# Reading mutations in a nanobody against a Rhodococcus DUF4440 protein

The nanobody covers a mixed surface on its target, a DUF4440 domain-containing protein from Rhodococcus. Helices present acidic and hydrophobic side chains, while strands and loops add aromatic, nonpolar and charged groups. Every structure and binding change described here is a computational prediction, with no measurement to confirm it.

Target sequence: MTTPHELRPILDELMEFEPLFHRTRVAMSRDEFDAVVDPEFREIGASGARYTRDYVQSVVERRRLRGEVNDAAELGWRVDRPALSRIAPDTYLVTYRLAQAHRVTERSSIWRFTENRWSVLFHQGTVVESGLEA

Starting nanobody: ELQLVESGGGLVQAGGSLTVSCAASGDISGFSKTGWSRQAPGKERELVAEIRGGDDIIYADTVKGRFTISRDNAKNTLYLQMNSLKPEDTAMYYCAAIRHKLFGTDEHWGQGTQVTVSG

Co-folded model of the target and the binder:
């Protein structure tokens, strides 16, 4: 276990927000997105593509407007092996494994607590290759 | 619902010491923030001391070096040891346990205990 015992309450708190953007019944509105996502946020997709904050917001908005199923549990996604490290004052690295219908990825997010709220600064996915394909 | 009850307040002379306690009706070790705030008459409530995650402790500048926060998880009790008390420490002292949600917070506050520093 890689999470220090004293940090477990923070890990539990942040895992109520992961998988990122998929812990609300419907996709976040723009106001909800702006309340959670740092102005300098960026994402690296599991394929290696780099996404700006504005692009990610547009994807979330599109999902909302189309009425797509958003909640990770309803999508049948499974989270395994969550872990937390404090990497700076009020700033934490969360990692976990995400099993989706057609792929498994390792995920990392950087969260900062400031101004009495959590803000996500960064997210990256990495495809887990099958052992049979090695 | 989690209940927090402060005790140990009272009248003390400047330069003296006092310990206030906060007894919780349930497990507070699962809250990411537990701490003390105070409110003097006619002033806004201010943070005094807070334990974050169980090992990260924050103190207000006005109390650093004089006050010590601690938590006894076996007793579900939070303590504030106050030394070298000054008249400006006079306030109602409130205990809090806080868990942050994606939107909003889950906050539990006690009713407070009065600390009055004379002389």
């Amino acid at each position: 276990m890689t999470t220090p015992h004293e940090l477990r309450p923070i890990l539990d708190e942040l895992m109520e927000f992961e998988p990122l953007f998929h812990r609300t019944r419907v996709a976040m509105s723009r106001d909800e997105f702006d309340a959670v996502v740092d102005p300098e946020f960026r994402e690296i997709g599991a394929s290696g593509a780099r996404y700006t904050r504005d692009y990610v917001q547009s994807v979330v908005e599109r999902r909302r407007l189309r009425g797509e199923v958003n909640d990770a549990a309803e999508l049948g996604w499974r989270v395994d092996r969550p872990a937390l490290s404090r990497i700076a004052p009020d700033t934490y690295l969360v990692t976990y494994r995400l099993a989706q219908a057609h792929r498994v990825t390792e995920r990392s997010s950087i969260w900062r607590f400031t101004e009495n709220r959590w803000s996500v600064l960064f997210h990256q996915g990495t495809v887990v290759e099958s052992g049979l394909e090695a | 619902e989690l209940q927090l009850v402060e005790s140990g307040g009272g009248l003390v002379q400047a330069g003296g010491s006092l310990t206030v306690s906060c007894a919780a009706s349930g497990d507070i070790s699962g809250f990411s923030k537990t701490g003390w705030s105070r409110q003097a008459p006619g002033k806004e409530r201010e943070l005094v001391a807070e334990i974050r995650g169980g090992d990260d402790i924050i103190y207000a500048d006005t109390v650093k070096g004089r006050f010590t926060i601690s938590r006894d998880n076996a007793k579900n009790t939070l303590y504030l040891q106050m030394n070298s008390l000054k008249p400006e420490d006079t306030a109602m002292y409130y205990c809090a346990a806080i868990r942050h949600k994606l939107f909003g917070t889950d906050e539990h506050w006690g009713q407070g205990t009065q600390v009055t520093v004379s002389g």

Residues are numbered sequentially along each chain, without an antibody numbering scheme. At the start, the binder's S32 in CDR1 and H100 in CDR3 hydrogen-bond to target E13. In CDR2, R52 and D55 form salt bridges with target D90 and R86, respectively. Binder L102 and F103 rest on a patch around target M28 and V36.

Each mutant is built on the running best, initially this starting design, and all mutations are in the binder.

## 1. G54R

G54R on the target: predicted impairment. This CDR2 glycine only grazes target E6, and the arginine mutant cannot be placed reliably. Although arginine could in principle pair with that glutamate, the loop may need glycine's small size or flexibility. G54 stays.

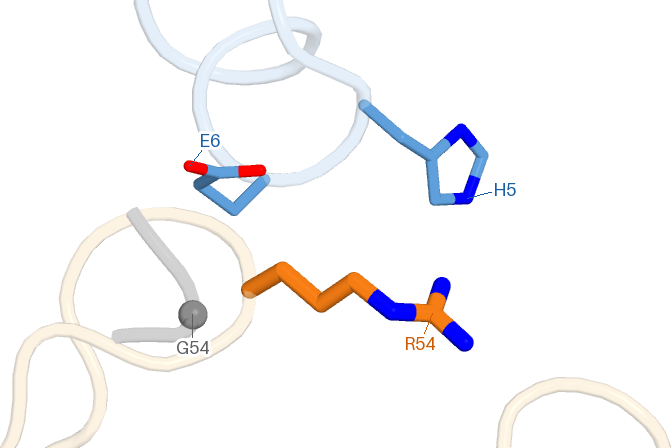
G54R beside target H5 and E6, with the old side chain gray, the new one orange and target residues blue. Each close-up shows one of several predicted models, with close polar atoms joined by dashes; a bond that most other predictions lack is treated as absent in the text.

## 2. L102T

Against the running best, the L102T variant is predicted to lose heavily on affinity. In CDR3, L102 nestles against target F17, M28 and V36, whereas threonine yields no dependable binding geometry. A shorter, polar side chain probably covers this greasy patch poorly. L102 stays.

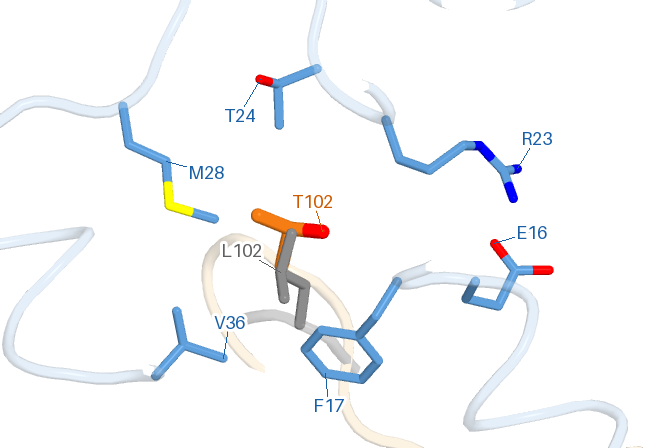
L102T among target residues including F17, M28 and V36.

## 3. G30I and H100G

Against the target, the G30I/H100G variant is predicted to perform better than the running best. In CDR1, I30 only brushes target P9, as glycine did. In CDR3, G100 gives up histidine's packing against target E13 and F113 but keeps the backbone hydrogen bond to E13.

Elsewhere, binder K33 gains a salt bridge to target E13, and target N116 gains packing from binder T105 and a hydrogen bond from binder E107. The loops may be settling differently, though neither mutation can be credited alone. Both carry forward.

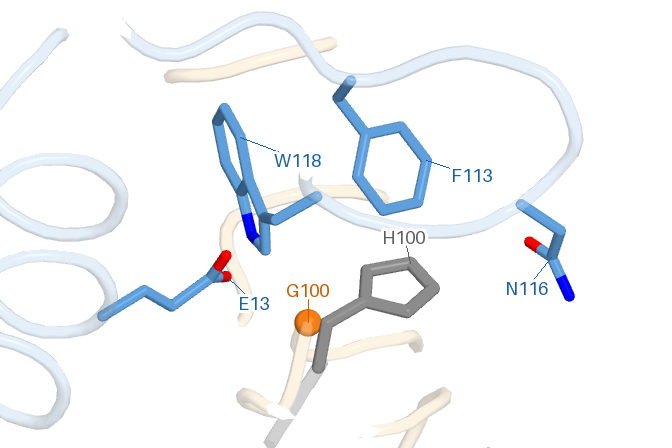
H100G with target E13, F113, N116 and W118.

## 4. G104A

G104A on the target: an expected loss of affinity. This CDR3 glycine lightly touches target N116, while alanine makes no lasting contact. Binder F103 picks up target T24, but the salt bridge from binder K33 to target E13 and the hydrogen bond from binder E107 to target N116 disappear. Even a methyl group may shift the loop, and G104 stays.

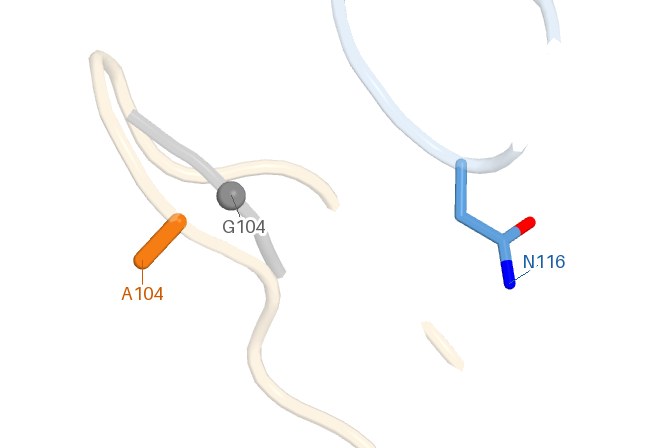
G104A next to target N116.

## 5. F103R and T105F

Against the running best, the F103R/T105F variant loses badly on computed affinity. Before these CDR3 mutations, F103 lies against target M28, E32 and V36, and T105 against target N116. Afterward, the binder's placement is uncertain. Arginine may suit the partly hydrophobic patch poorly, or the new ring may crowd the target loop. Neither mutation is kept.

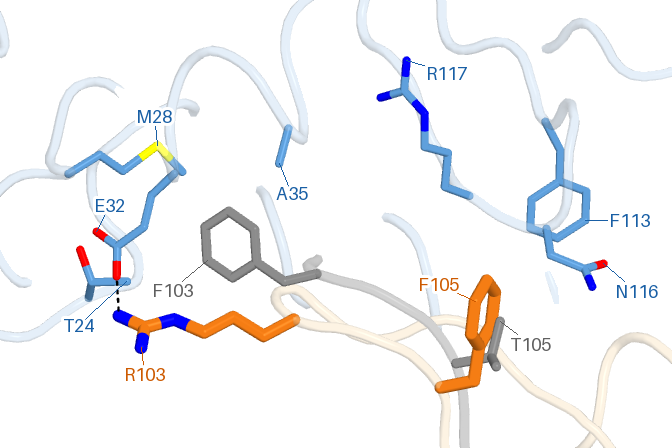
F103R and T105F with target residues including M28, E32 and N116.

## 6. L102Y

Against the target, the L102Y variant is modelled as performing worse than the running best. Tyrosine retains leucine's contacts with target F17, M28 and V36 and adds R23 and T24. However, binder S32 loses its packing on target P9, binder F103 leaves target V36, and binder K33 loses its salt bridge. The larger ring seems to extend its reach at the expense of the wider fit, so leucine remains.

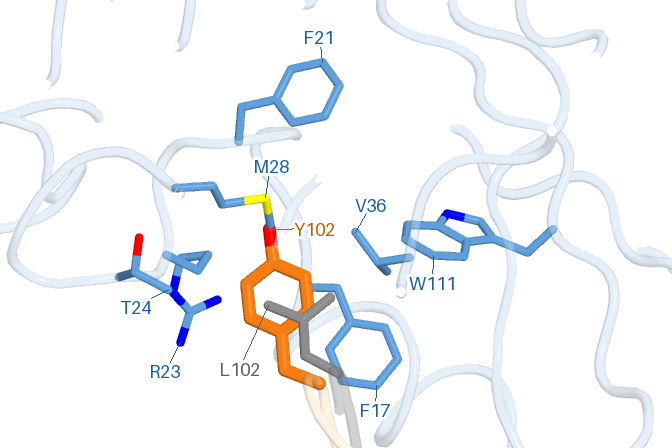
L102Y with target residues including F17, R23, T24, M28 and V36.

## 7. G53N and G100D

G53N with G100D on the target: severe predicted impairment. Binder G53, in CDR2, skims target E6, L7 and I10, while the backbone of binder G100 bonds to target E13. The mutant gives no trustworthy complex. Asparagine may crowd the helix and aspartate may repel E13, but their effects cannot be separated. Both glycines stay.

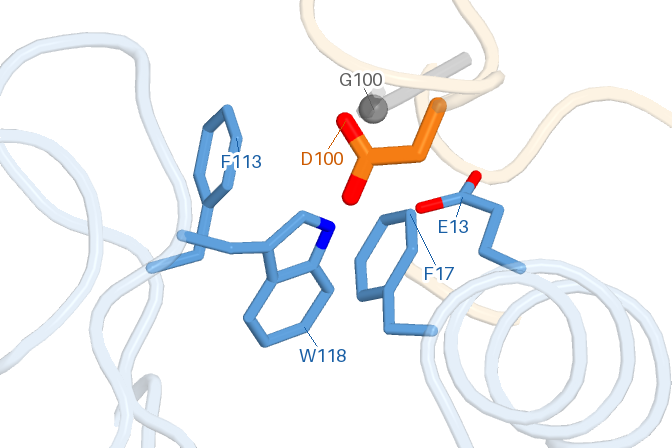
G100D laid onto the earlier design's pose, with target E13, F17, F113 and W118.

## 8. D55E and F103Y

Against the running best, the D55E/F103Y variant falls far behind on predicted affinity. Binder D55 pairs with target R86 while pressing against the like-charged E6, and binder F103 covers target M28, E32 and V36. The mutant's contacts cannot be assigned reliably. Both changes look conservative, yet a longer acid could upset the charge balance, and a buried hydroxyl could lack a partner. Both are dropped.

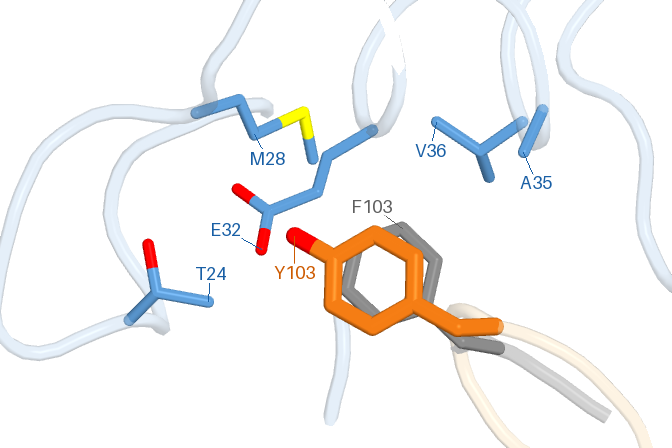
F103Y with target T24, M28, E32, A35 and V36.

## 9. K101L and L102I

Against the target, the K101L/L102I variant is expected to perform far worse than the running best. In CDR3, K101 has only glancing contact with target F17 and W118, while L102 occupies its hydrophobic patch. No convincing arrangement emerges for the mutant. Isoleucine branches closer to the backbone and may fit poorly, although losing lysine's charge could also matter. Neither carries forward.

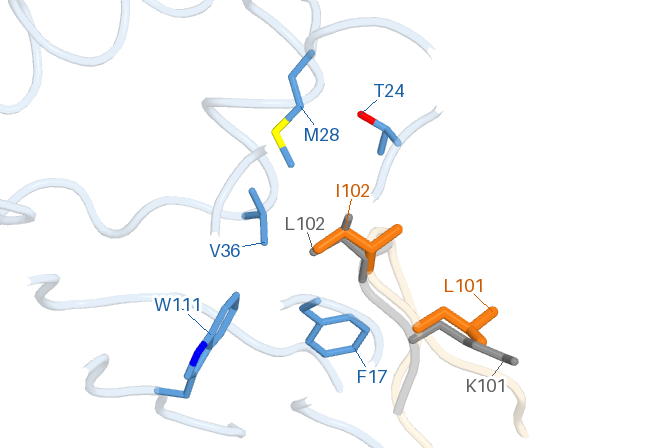
K101L and L102I with target residues including F17, M28 and V36.

## 10. S32F and G100F

S32F with G100F on the target: a large computed setback. Binder S32 sits against target P9 and I10, and both original residues hydrogen-bond to target E13. With the phenylalanines, the binding mode is unresolved. The rings may add more bulk than the space along this helix allows. The running best is unchanged.

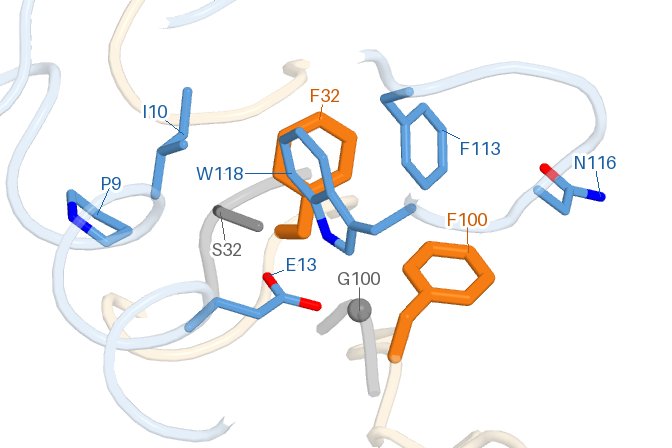
S32F and G100F with target residues including P9, I10, E13 and F113.

## 11. G53Y and K101Y

Against the running best, the G53Y/K101Y variant loses by a wide margin on modelled affinity. Binder G53 scarcely meets target E6, L7 and I10, and binder K101 scarcely meets target F17 and W118. The mutant cannot be positioned with confidence. Light contact need not mean spare room, and either tyrosine could obstruct the approach. Both are discarded.

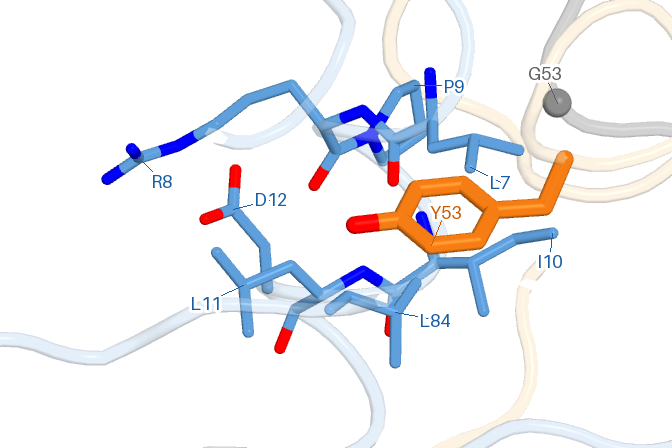
G53Y laid onto the earlier design's pose, with target residues including L7, I10 and L11.

## 12. G53D

Against the target, the G53D variant is predicted to perform far worse than the running best. Glycine's faint contacts with target E6, L7 and I10 give way to an uncertain placement. Repulsion from E6 is plausible, but the mutants carrying neutral asparagine or tyrosine here also fare poorly. A need for glycine's size or backbone freedom would fit all three, though only this mutant isolates the position. G53 stays.

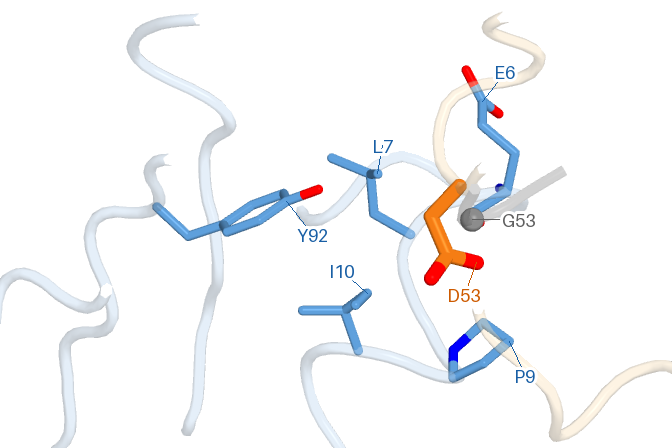
G53D with target E6, L7, P9, I10 and Y92.

## 13. G104F

G104F on the target: predicted weakening. Glycine's slight contact with target N116 becomes an equally slight one with R117. Binder S32 gains a backbone hydrogen bond to target E13, binder K101 a salt bridge to target E16, and binder F103 packing on target T24, while binder K33 loses its salt bridge. As with alanine, a side chain here may reshape CDR3 at a cost that new contacts do not repay. Glycine is retained.

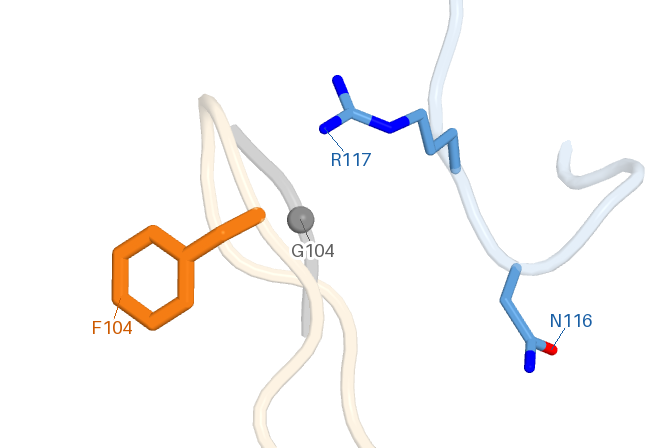
G104F beside target N116 and R117.

## 14. R52W

Against the running best, the R52W variant wins on predicted affinity. In CDR2, arginine forms a salt bridge with target D90 and a backbone hydrogen bond to target R86. Tryptophan instead lies against target I10, Y92, F113 and W118 and hydrogen-bonds to Y92. Its broad ring probably suits this aromatic surface, burying nonpolar area while still offering a hydrogen-bond donor.

Binder G54 gains a backbone-to-backbone hydrogen bond with target E6, and binder I98 meets target N116. Binder K33 trades target E13 and F113 for a hydrogen bond to N116, while binder S32 leaves target P9. R52W carries forward.

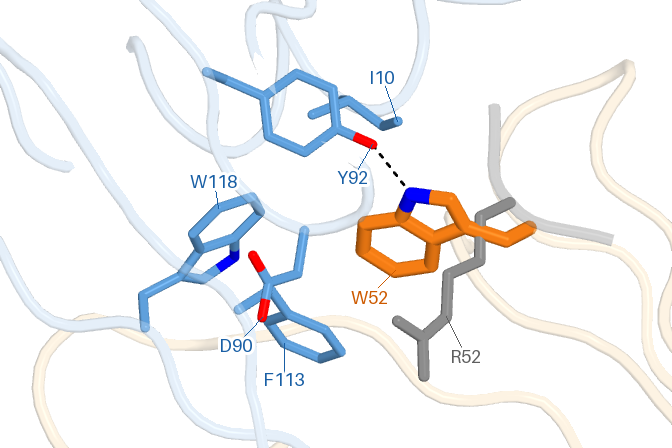
R52W with target I10, D90, Y92, F113 and W118.

## 15. L102F

Against the target, the L102F variant is computed to perform far worse than the running best. Leucine now contacts target F17 and M28, and phenylalanine adds T24 and V36. These contacts do not explain the loss. Together with the threonine, tyrosine and isoleucine mutants, the result suggests that leucine's particular shape matters beyond its hydrophobicity. L102 stays.

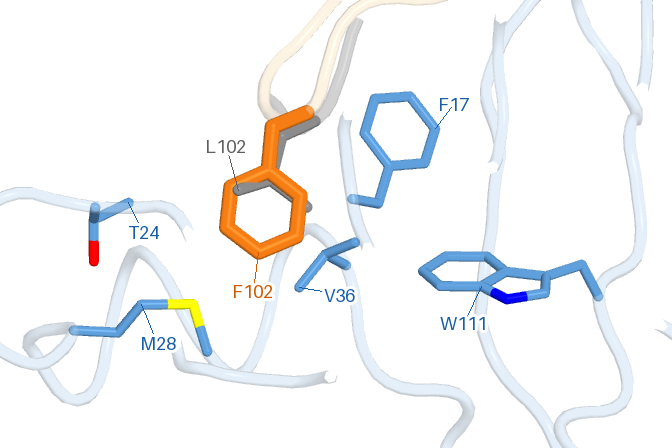
L102F with target F17, T24, M28, V36 and W111.

## 16. S32F

S32F on the target: a predicted wash. Serine's hydrogen bond to target E13 is exchanged for packing against target I10, Y92, F113 and W118, and binder K33 regains target F113. However, binder W52 loses target I10 and Y92 and picks up P89 and D90. The two rings appear to compete for one surface, which could cancel any benefit. S32 stays.

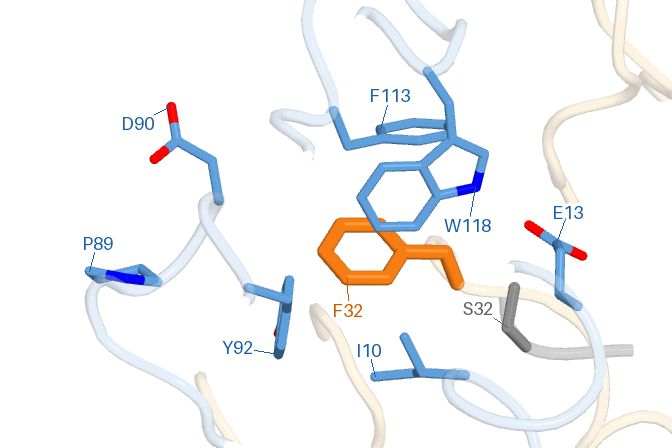
S32F with target residues including I10, E13, Y92, F113 and W118.

## 17. D56I and G100H

Against the running best, the D56I/G100H variant comes out ahead on expected affinity. In CDR2, I56 replaces a salt bridge to target R86 with packing against it, and binder D55 takes over the charge pairing. The restored H100 keeps the backbone bond to target E13, adds a side-chain hydrogen bond to it, and rests against target E13 and F113.

Binder L102 regains target V36, while binder W52, I98 and F103 lose packing on target Y92, N116 and T24, respectively. Either mutation could drive the gain, and because histidine's earlier removal was also part of a favorable pair, its own value remains unclear. Both carry forward.

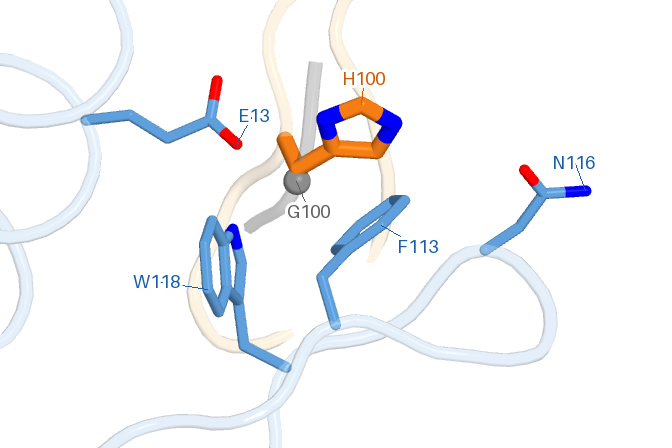
G100H with target E13, F113, N116 and W118.

## What this target wants from a binder

The overall best design differs from the start by G30I, R52W and D56I. It is predicted to bind far better, and its interface is modelled with confidence.

Final nanobody: ELQLVESGGGLVQAGGSLTVSCAASGDISIFSKTGWSRQAPGKERELVAEIWGGDIIIYADTVKGRFTISRDNAKNTLYLQMNSLKPEDTAMYYCAAIRHKLFGTDEHWGQGTQVTVSG

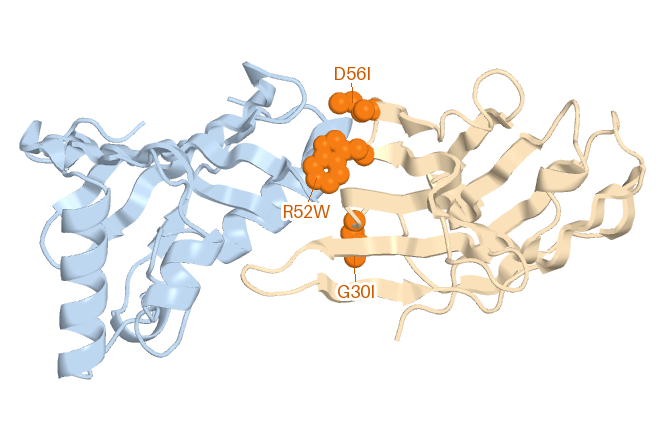
The whole final complex, with the target pale blue, the binder pale orange and side chains that differ from the start as orange spheres.

The predictions favor covering two largely hydrophobic areas. Binder W52, the only improvement isolated by a single mutation, meets target I10, F113 and W118 and hydrogen-bonds to Y92. Binder L102 and F103 cover the patch around target F17, M28 and V36, with the evidence strongest for leucine at 102.

Around these anchors, the favored design offers hydrogen bonds from S32 and H100 to target E13, and from K33 to target N116. Target R86 receives an acid at binder position 55 and a nonpolar neighbor at 56.

The predictions argue against replacing binder glycines 53, 54 and 104, or putting polar or aromatic residues at 102. They also show no benefit from a second ring at 32 reaching for the surface that W52 already covers.